Antibody variants against a DUF910 family protein

The target is a DUF910 family protein from Bacillales.

Target sequence: MINFYDLQQFLKSFGIIIYMKDRKHTLSMVEYEVRELRRLELISKEDFIRAIAIIKHEVNHELSKG

Starting antibody Fv, numbered sequentially along each chain: VH: QVQLVQSGAEVKKPGASVKVSCKASGYTFLYYLMHWVRQAPGQGLEWMGRIVPVKGIIKYAPRLQDRVTMTRDTSTSTVYMELSSLRSEDTAVYYCARDDLLGTPLYWGQGTTVTVSS VL: DVVMTQSPLSLPVTLGQPASISCKSSQSLLDENGDTYLHWFQQRPGQSPRRLIYKVSNRDSGVPDRFSGSGSGTDFTLKISRVEAEDVGVYYCMQGVQSLLTFGQGTRLEIK

Folding the sequences together gives this model.
């Protein structure tokens, strides 16, 4: 899992498909779902760290657009 | 509607094993956690563990982890709980319960009575 | 393990009067998302358990509004504003902050 597409496919493997109109809301919901999967111990700590890093990269990209 | 139908009552001797089944219907079986909870006669509820069917990811209660095995059969929408090295204190009603996506039991099976006696 | 302690363990009440059940946890049930994972279950005689309230105060569908939950951190309360005959049974609190779930000992509610 190295990019946002991989993260979306990872969530889809749990039956999690996120439809949002804008990127900021999409990223917020993706983070919420990743944190729930970790809380329930359905994903490893390693996969959680990778997923959070991808999300933070995407959030920083959105903030740089101003 | 969500239905969880469990296998019938069992009588076992100490040292034996028991395997209880829970057949699910009325929802997308793969994506909801299934919990197992037991209740000894006149006692409270004890959580035993849970499984998510799509990936077979399991969490066991630490007190039981050495004796309990949870499995699933996705083709029949059925989960199983097997308890080995049975003791008289394992006499209980065993419930399966489907999660509500919050990590808590919501829909419960009818219960399976397991009696362990000499 | 998070230990859940209920009081009282036996609760005789007069029909139509209020009832209150306390639940205390050995650790905070607040998670990093700001949610508190404390839930209440009812078990009527001879029946499977039924969830009444999730995340402290949210009633499940079909649960009468005479049931209410409150609390924060480690201290929680279930209240029944006016006890009815059908409320007889055992009430359990349960924590689900992470994947490991634990129940309180139960509170047996009886009509005097």
């Amino acid at each position: 899992m190295i990019n946002f597409y991989d993260l979306q496919q990872f969530l889809k493997s749990f039956g999690i498909i996120i439809y949002m109109k804008d990127r900021k809301h999409t990223l917020s919901m993706v983070e919420y779902e990743v944190r729930e999967l970790r809380r329930l111990e359905l994903i490893s700590k390693e996969d959680f760290i990778r997923a959070i890093a991808i999300i933070k990269h995407e959030v920083n990209h959105e903030l740089s657009k101003g | 509607q969500v239905q969880l139908v469990q296998s019938g009552a069992e009588v076992k001797k100490p040292g034996a094993s028991v395997k209880v089944s829970c057949k699910a219907s009325g929802y997308t079986f793969l994506y909801y956690l299934m919990h197992w909870v037991r209740q000894a006669p006149g006692q409270g509820l004890e959580w035993m563990g849970r499984i998510v069917p799509v990936k077979g990811i399991i969490k066991y209660a630490p007190r039981l982890q050495d004796r309990v095995t949870m499995t699933r059969d996705t083709s029949t929408s059925t989960v199983y709980m097997e308890l080995s090295s049975l003791r008289s204190e394992d006499t209980a009603v065993y419930y399966c319960a489907r999660d509500d996506l919050l990590g808590t039991p919501l829909y419960w099976g009818q219960g399976t009575t397991v009696t362990v006696s000499s | 393990d998070v230990v859940m302690t209920q009081s009282p363990l036996s609760l005789p009440v007069t029909l139509g009067q209020p009832a209150s059940i306390s639940c205390k946890s050995s650790q905070s049930l607040l998670d990093e998302n700001g949610d508190t994972y404390l839930h209440w279950f009812q078990q009527r005689p001879g029946q499977s358990p039924r969830r009444l309230i999730y995340k402290v105060s949210n009633r499940d569908s079909g649960v009468p509004d005479r049931f209410s939950g409150s609390g924060s951190g480690t201290d929680f309360t279930l209240k029944i504003s006016r006890v009815e005959a059908e409320d007889v049974g055992v009430y359990y609190c349960m924590q689900g902050v992470q994947s490991l779930l634990t129940f309180g000992q139960g509170t047996r509610l009886e009509i005097k």

All structures and changes in binding here are computed predictions, not measurements.

VH Arg50, in CDR-H2, hydrogen-bonds to the backbone of target Leu40. In the model, does serine in place of Arg50 tighten or loosen the complex? It loosens it greatly, so the starting design remains the incumbent, our best so far. The variant has no reliable pose, but serine is probably too short to reach that backbone.

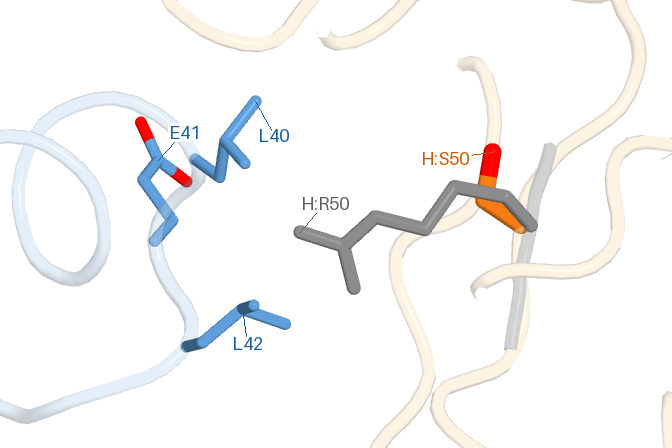
Serine (orange) in place of VH Arg50 (gray), overlaid on the earlier pose, with target Leu40, Glu41 and Leu42 (blue). Throughout, dashed lines are the polar contacts of just the one model drawn; the description keeps to bonds found in a majority of the models.

VH Tyr31, in CDR-H1, rests against target Phe14 and Gly15. Should we worry that serine in place of Tyr31 might wreck binding? Yes, binding is predicted to worsen sharply. The new contacts are uncertain. Serine keeps a hydroxyl but lacks the ring, which suggests that this patch needs a broad surface against it.

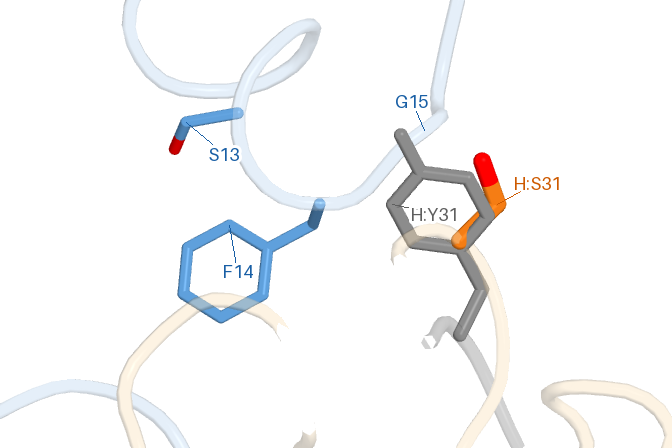
Serine in place of VH Tyr31, with target Ser13, Phe14 and Gly15.

VH Leu33, also in CDR-H1, touches target Leu42. Is aspartate in place of Leu33 a help, a hindrance, or neither? A major hindrance, the model predicts, and it cannot place the variant with confidence. Burying a charge against a hydrophobic side chain is likely to be costly.

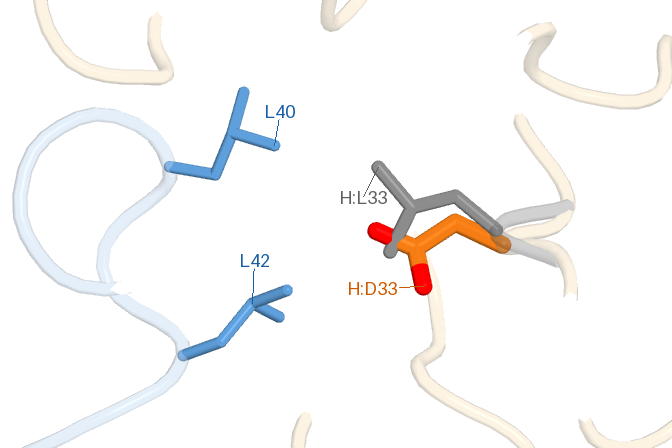
Aspartate in place of VH Leu33, overlaid on the earlier pose, with target Leu40 and Leu42.

In CDR-H3, the backbone of VH Leu102 hydrogen-bonds to target Arg39. Does tryptophan in place of Leu102 tighten or loosen the modelled complex? It loosens it severely, leaving no dependable pose. A backbone bond does not itself require leucine, so perhaps the bulky indole displaces the loop.

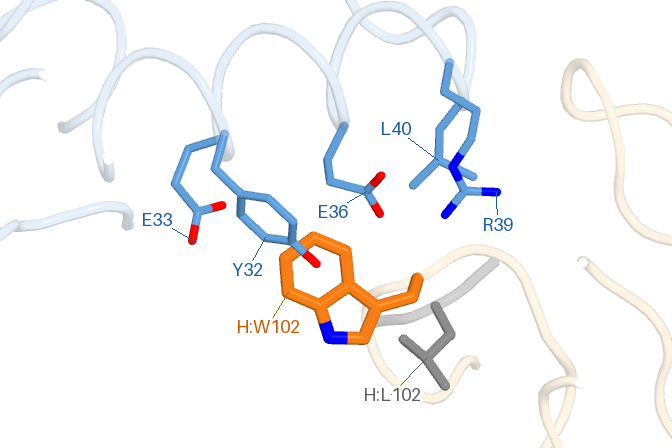
Tryptophan in place of VH Leu102, overlaid on the earlier pose, with target Tyr32, Glu33, Glu36, Arg39 and Leu40.

VL Gly96, in CDR-L3, also holds target Arg39 through a backbone hydrogen bond. Is proline in place of Gly96 cause for concern? Yes, predicted binding is far worse, and the arrangement of the complex is unclear. Proline's ring restricts the backbone and takes up room, either of which could spoil that bond.

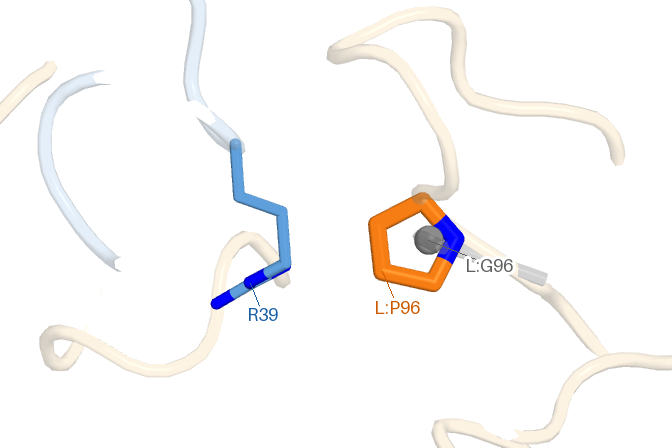
Proline in place of VL Gly96, overlaid on the earlier pose, with target Arg39.

VH Lys55, in CDR-H2, lies against target Ser13 and Phe14 and hydrogen-bonds to the serine. What is your verdict on arginine in place of Lys55: help, hindrance, or neither? A large predicted hindrance, with no trustworthy pose. The positive charge is kept, so the broader, flat tip of arginine may fit poorly here.

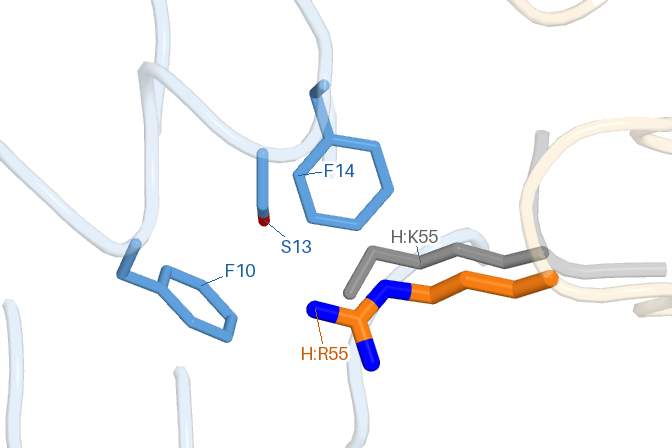
Arginine in place of VH Lys55, overlaid on the earlier pose, with target Phe10, Ser13 and Phe14.

Stay with that lysine and its contacts to target Ser13 and Phe14. Does valine in place of VH Lys55 make the modelled complex tighter or looser? Much looser, and its geometry is unresolved. Valine's side chain is short and cannot hydrogen-bond. Taken with arginine, this suggests that lysine's slender reach and polar tip matter together.

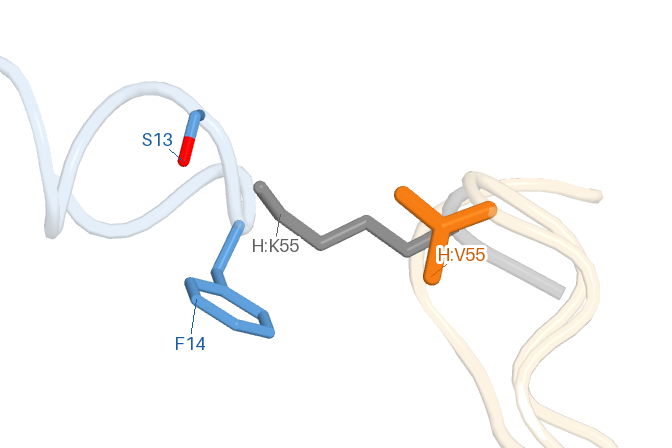
Valine in place of VH Lys55, overlaid on the earlier pose, with target Ser13 and Phe14.

VL Ser99, in CDR-L3, touches target Leu40 and Glu41 and hydrogen-bonds to the glutamate. Should we fear for binding with alanine in place of Ser99? No, it is predicted to improve greatly, and this variant becomes the incumbent. Alanine still touches both residues, without the hydrogen bond. Elsewhere, VH Lys59 settles against target Glu41 and VL Asn33 against target Tyr32, while VL Tyr37 loses its hydrogen bond to target Arg39. Possibly serine's bond never repaid the cost of stripping water from its hydroxyl, and a methyl group sits more comfortably beside the leucine.

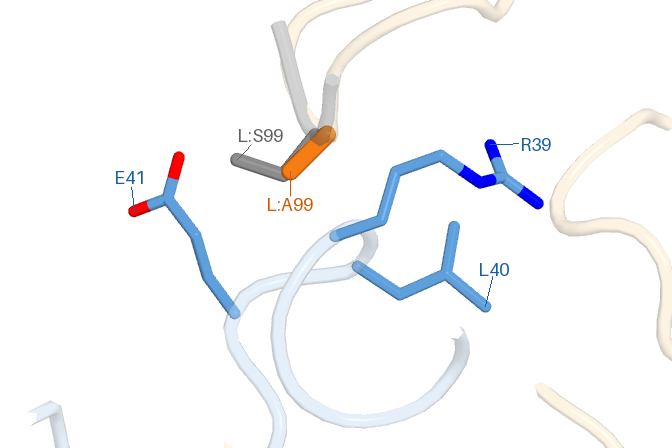
Alanine in place of VL Ser99, with target Arg39, Leu40 and Glu41.

Return to VL Gly96 and its backbone bond to target Arg39. Would tyrosine in place of Gly96 help the new incumbent, hinder it, or do neither? It hinders predicted binding badly, and no convincing pose emerges. Since proline fares similarly, this position probably needs glycine's small size or its backbone freedom.

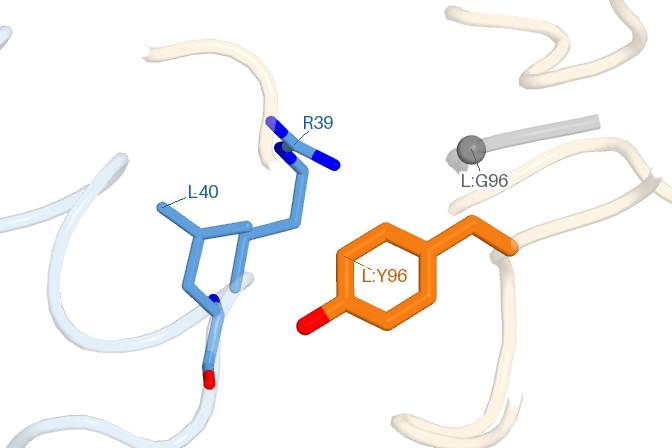
Tyrosine in place of VL Gly96, with target Arg39 and Leu40.

VL Asp35, in CDR-L1, only grazes target Tyr32. In the model, does serine in place of Asp35 tighten or loosen the complex? It tightens it, and the mutation joins VL Ala99 in the incumbent. Serine makes no lasting contact with the target, but VL Tyr37 regains its hydrogen bond to target Arg39. The benefit seems indirect, perhaps from removing a negative charge in an acidic loop that faces target Glu36.

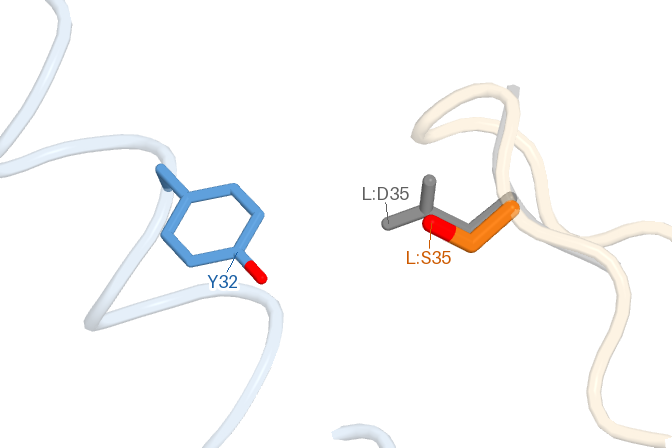
Serine in place of VL Asp35, with target Tyr32.

VH Val52, in CDR-H2, sits against target Leu42. Should we worry about leucine in place of Val52? No, it is expected to enhance binding, and it too is carried forward. Leucine keeps the contact with target Leu42 and also reaches target Phe14. A somewhat larger hydrophobic side chain plausibly fills this space better.

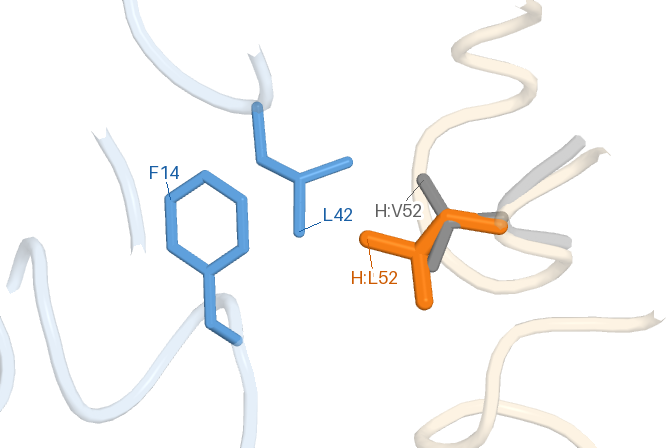
Leucine in place of VH Val52, with target Phe14 and Leu42.

The incumbent's VL Ala99 nestles against target Leu40 and Glu41. How would you judge arginine in place of Ala99: help, hindrance, or neither? A hindrance in the prediction, so alanine stays. Arginine touches target Glu41 and forms a salt bridge with it, but gives up target Leu40. VH Lys59 no longer presses against that glutamate, and VL Asp31 loses both its contact with target Arg39 and its unfavorable closeness to target Glu36. As with serine, a polar bond here seems worth less than a compact, nonpolar fit.

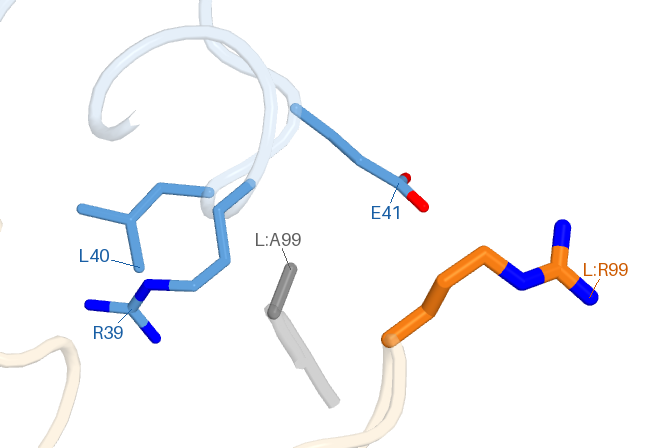
Arginine in place of VL Ala99, with target Arg39, Leu40 and Glu41.

VH Leu106, in CDR-H3, has no consistent contact with the target. Does tyrosine in place of Leu106 tighten or loosen the complex? Neither; predicted binding is about the same, and the incumbent stands. Tyrosine finds no steady partner on the target either, which probably explains the tolerance.

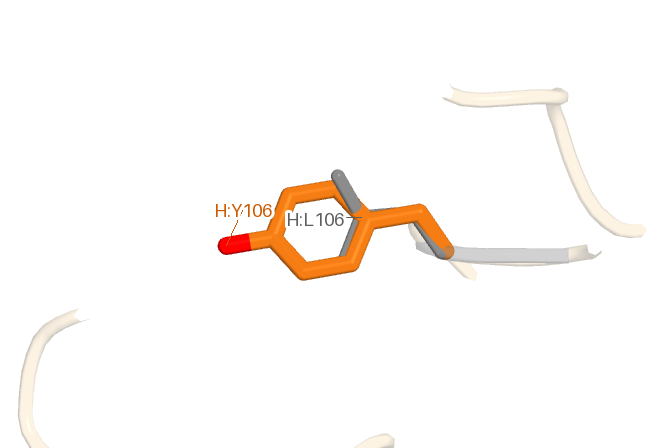
Tyrosine in place of VH Leu106, with no target residue near enough to draw.

In the incumbent, VL Asn33 of CDR-L1 hydrogen-bonds to target Glu36. Need we be uneasy about aspartate in place of Asn33? Yes, binding is predicted to worsen, so asparagine is kept. The bond gives way to two negative charges close together, and VL Tyr37 also loses its hydrogen bond to target Glu36. With the shape nearly unchanged, repulsion and the missing amide donor are the likely causes.

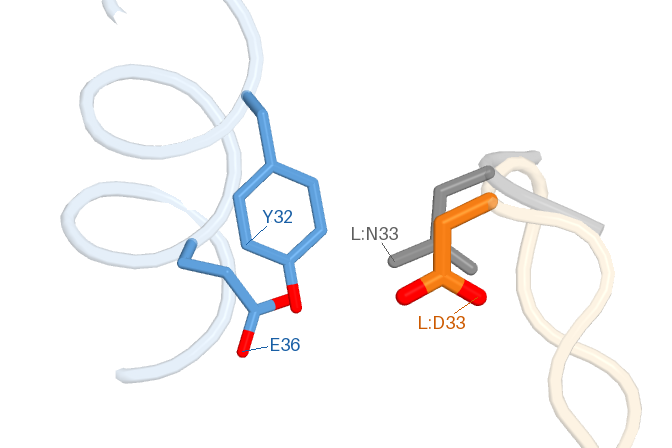
Aspartate in place of VL Asn33, with target Tyr32 and Glu36.

VH Leu52 touches both target Phe14 and Leu42. Is isoleucine in place of Leu52 a help, a hindrance, or neither? Neither, really, according to the model, and leucine remains. Isoleucine touches only target Leu42, as valine did, yet does about as well as leucine. The contact with target Phe14 therefore does not by itself explain leucine's advantage over valine; added hydrophobic bulk fits all three variants better.

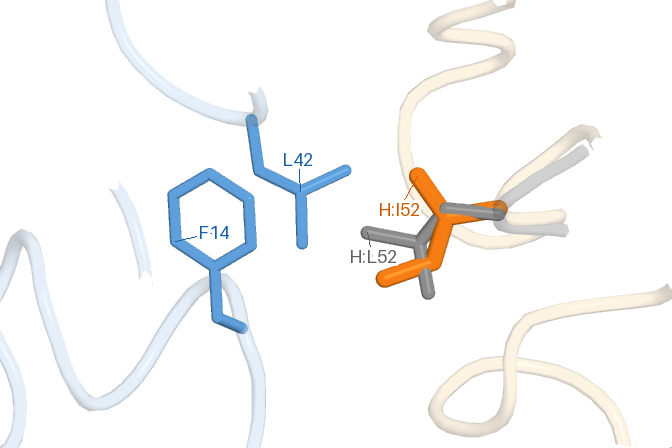
Isoleucine in place of VH Leu52, with target Phe14 and Leu42.

The best design overall carries alanine in place of VL Ser99, serine in place of VL Asp35 and leucine in place of VH Val52. It is predicted to bind far better than the start, and its interface is modelled with confidence.

Final sequence: VH: QVQLVQSGAEVKKPGASVKVSCKASGYTFLYYLMHWVRQAPGQGLEWMGRILPVKGIIKYAPRLQDRVTMTRDTSTSTVYMELSSLRSEDTAVYYCARDDLLGTPLYWGQGTTVTVSS VL: DVVMTQSPLSLPVTLGQPASISCKSSQSLLDENGSTYLHWFQQRPGQSPRRLIYKVSNRDSGVPDRFSGSGSGTDFTLKISRVEAEDVGVYYCMQGVQALLTFGQGTRLEIK

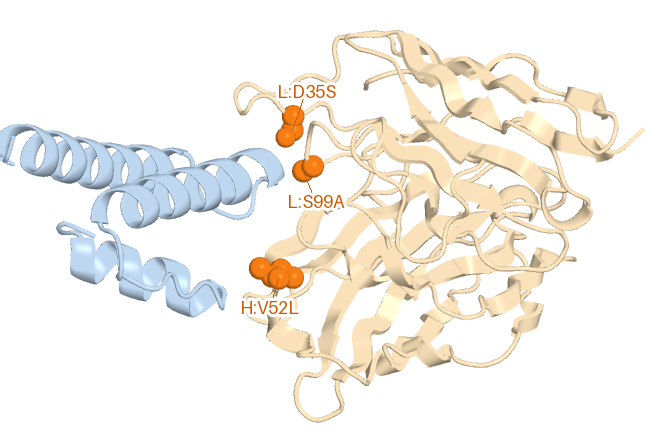
The whole final complex, with the target pale blue, the binder pale orange and the side chains that differ from the start as orange spheres.

What, then, does this target want from a binder? Around target Phe14 and Leu42, the predictions favor a hydrophobic cover: the ring of VH Tyr31, leucine at VH 33, and leucine or isoleucine at VH 52, alongside the untested VH Ile57. They also favor two long polar side chains, VH Arg50 for the backbone of target Leu40 and VH Lys55 for target Ser13.

Target Arg39 is held by VL Tyr37 and by the backbones of VH Leu102 and VL Gly96, where the predictions favor keeping leucine and glycine. Target Glu36 is suited by neutral hydrogen-bond donors, VL Asn33 and Tyr37, with serine preferred to aspartate nearby at VL 35. Beside target Leu40 and Glu41, small, nonpolar alanine does best at VL 99. Salt bridges from VH Lys59 to target Glu41 and from VL Glu32 to target Arg35 round out the modelled interface, though no variant tests them.

The predictions argue against aspartate facing target Leu42 or Glu36, against trimming VH Tyr31, Arg50 or Lys55, and against rings at VH 102 or VL 96. They also caution against trusting a swap just because it keeps a charge, as arginine does at VH 55, or adds a salt bridge, as it does at VL 99.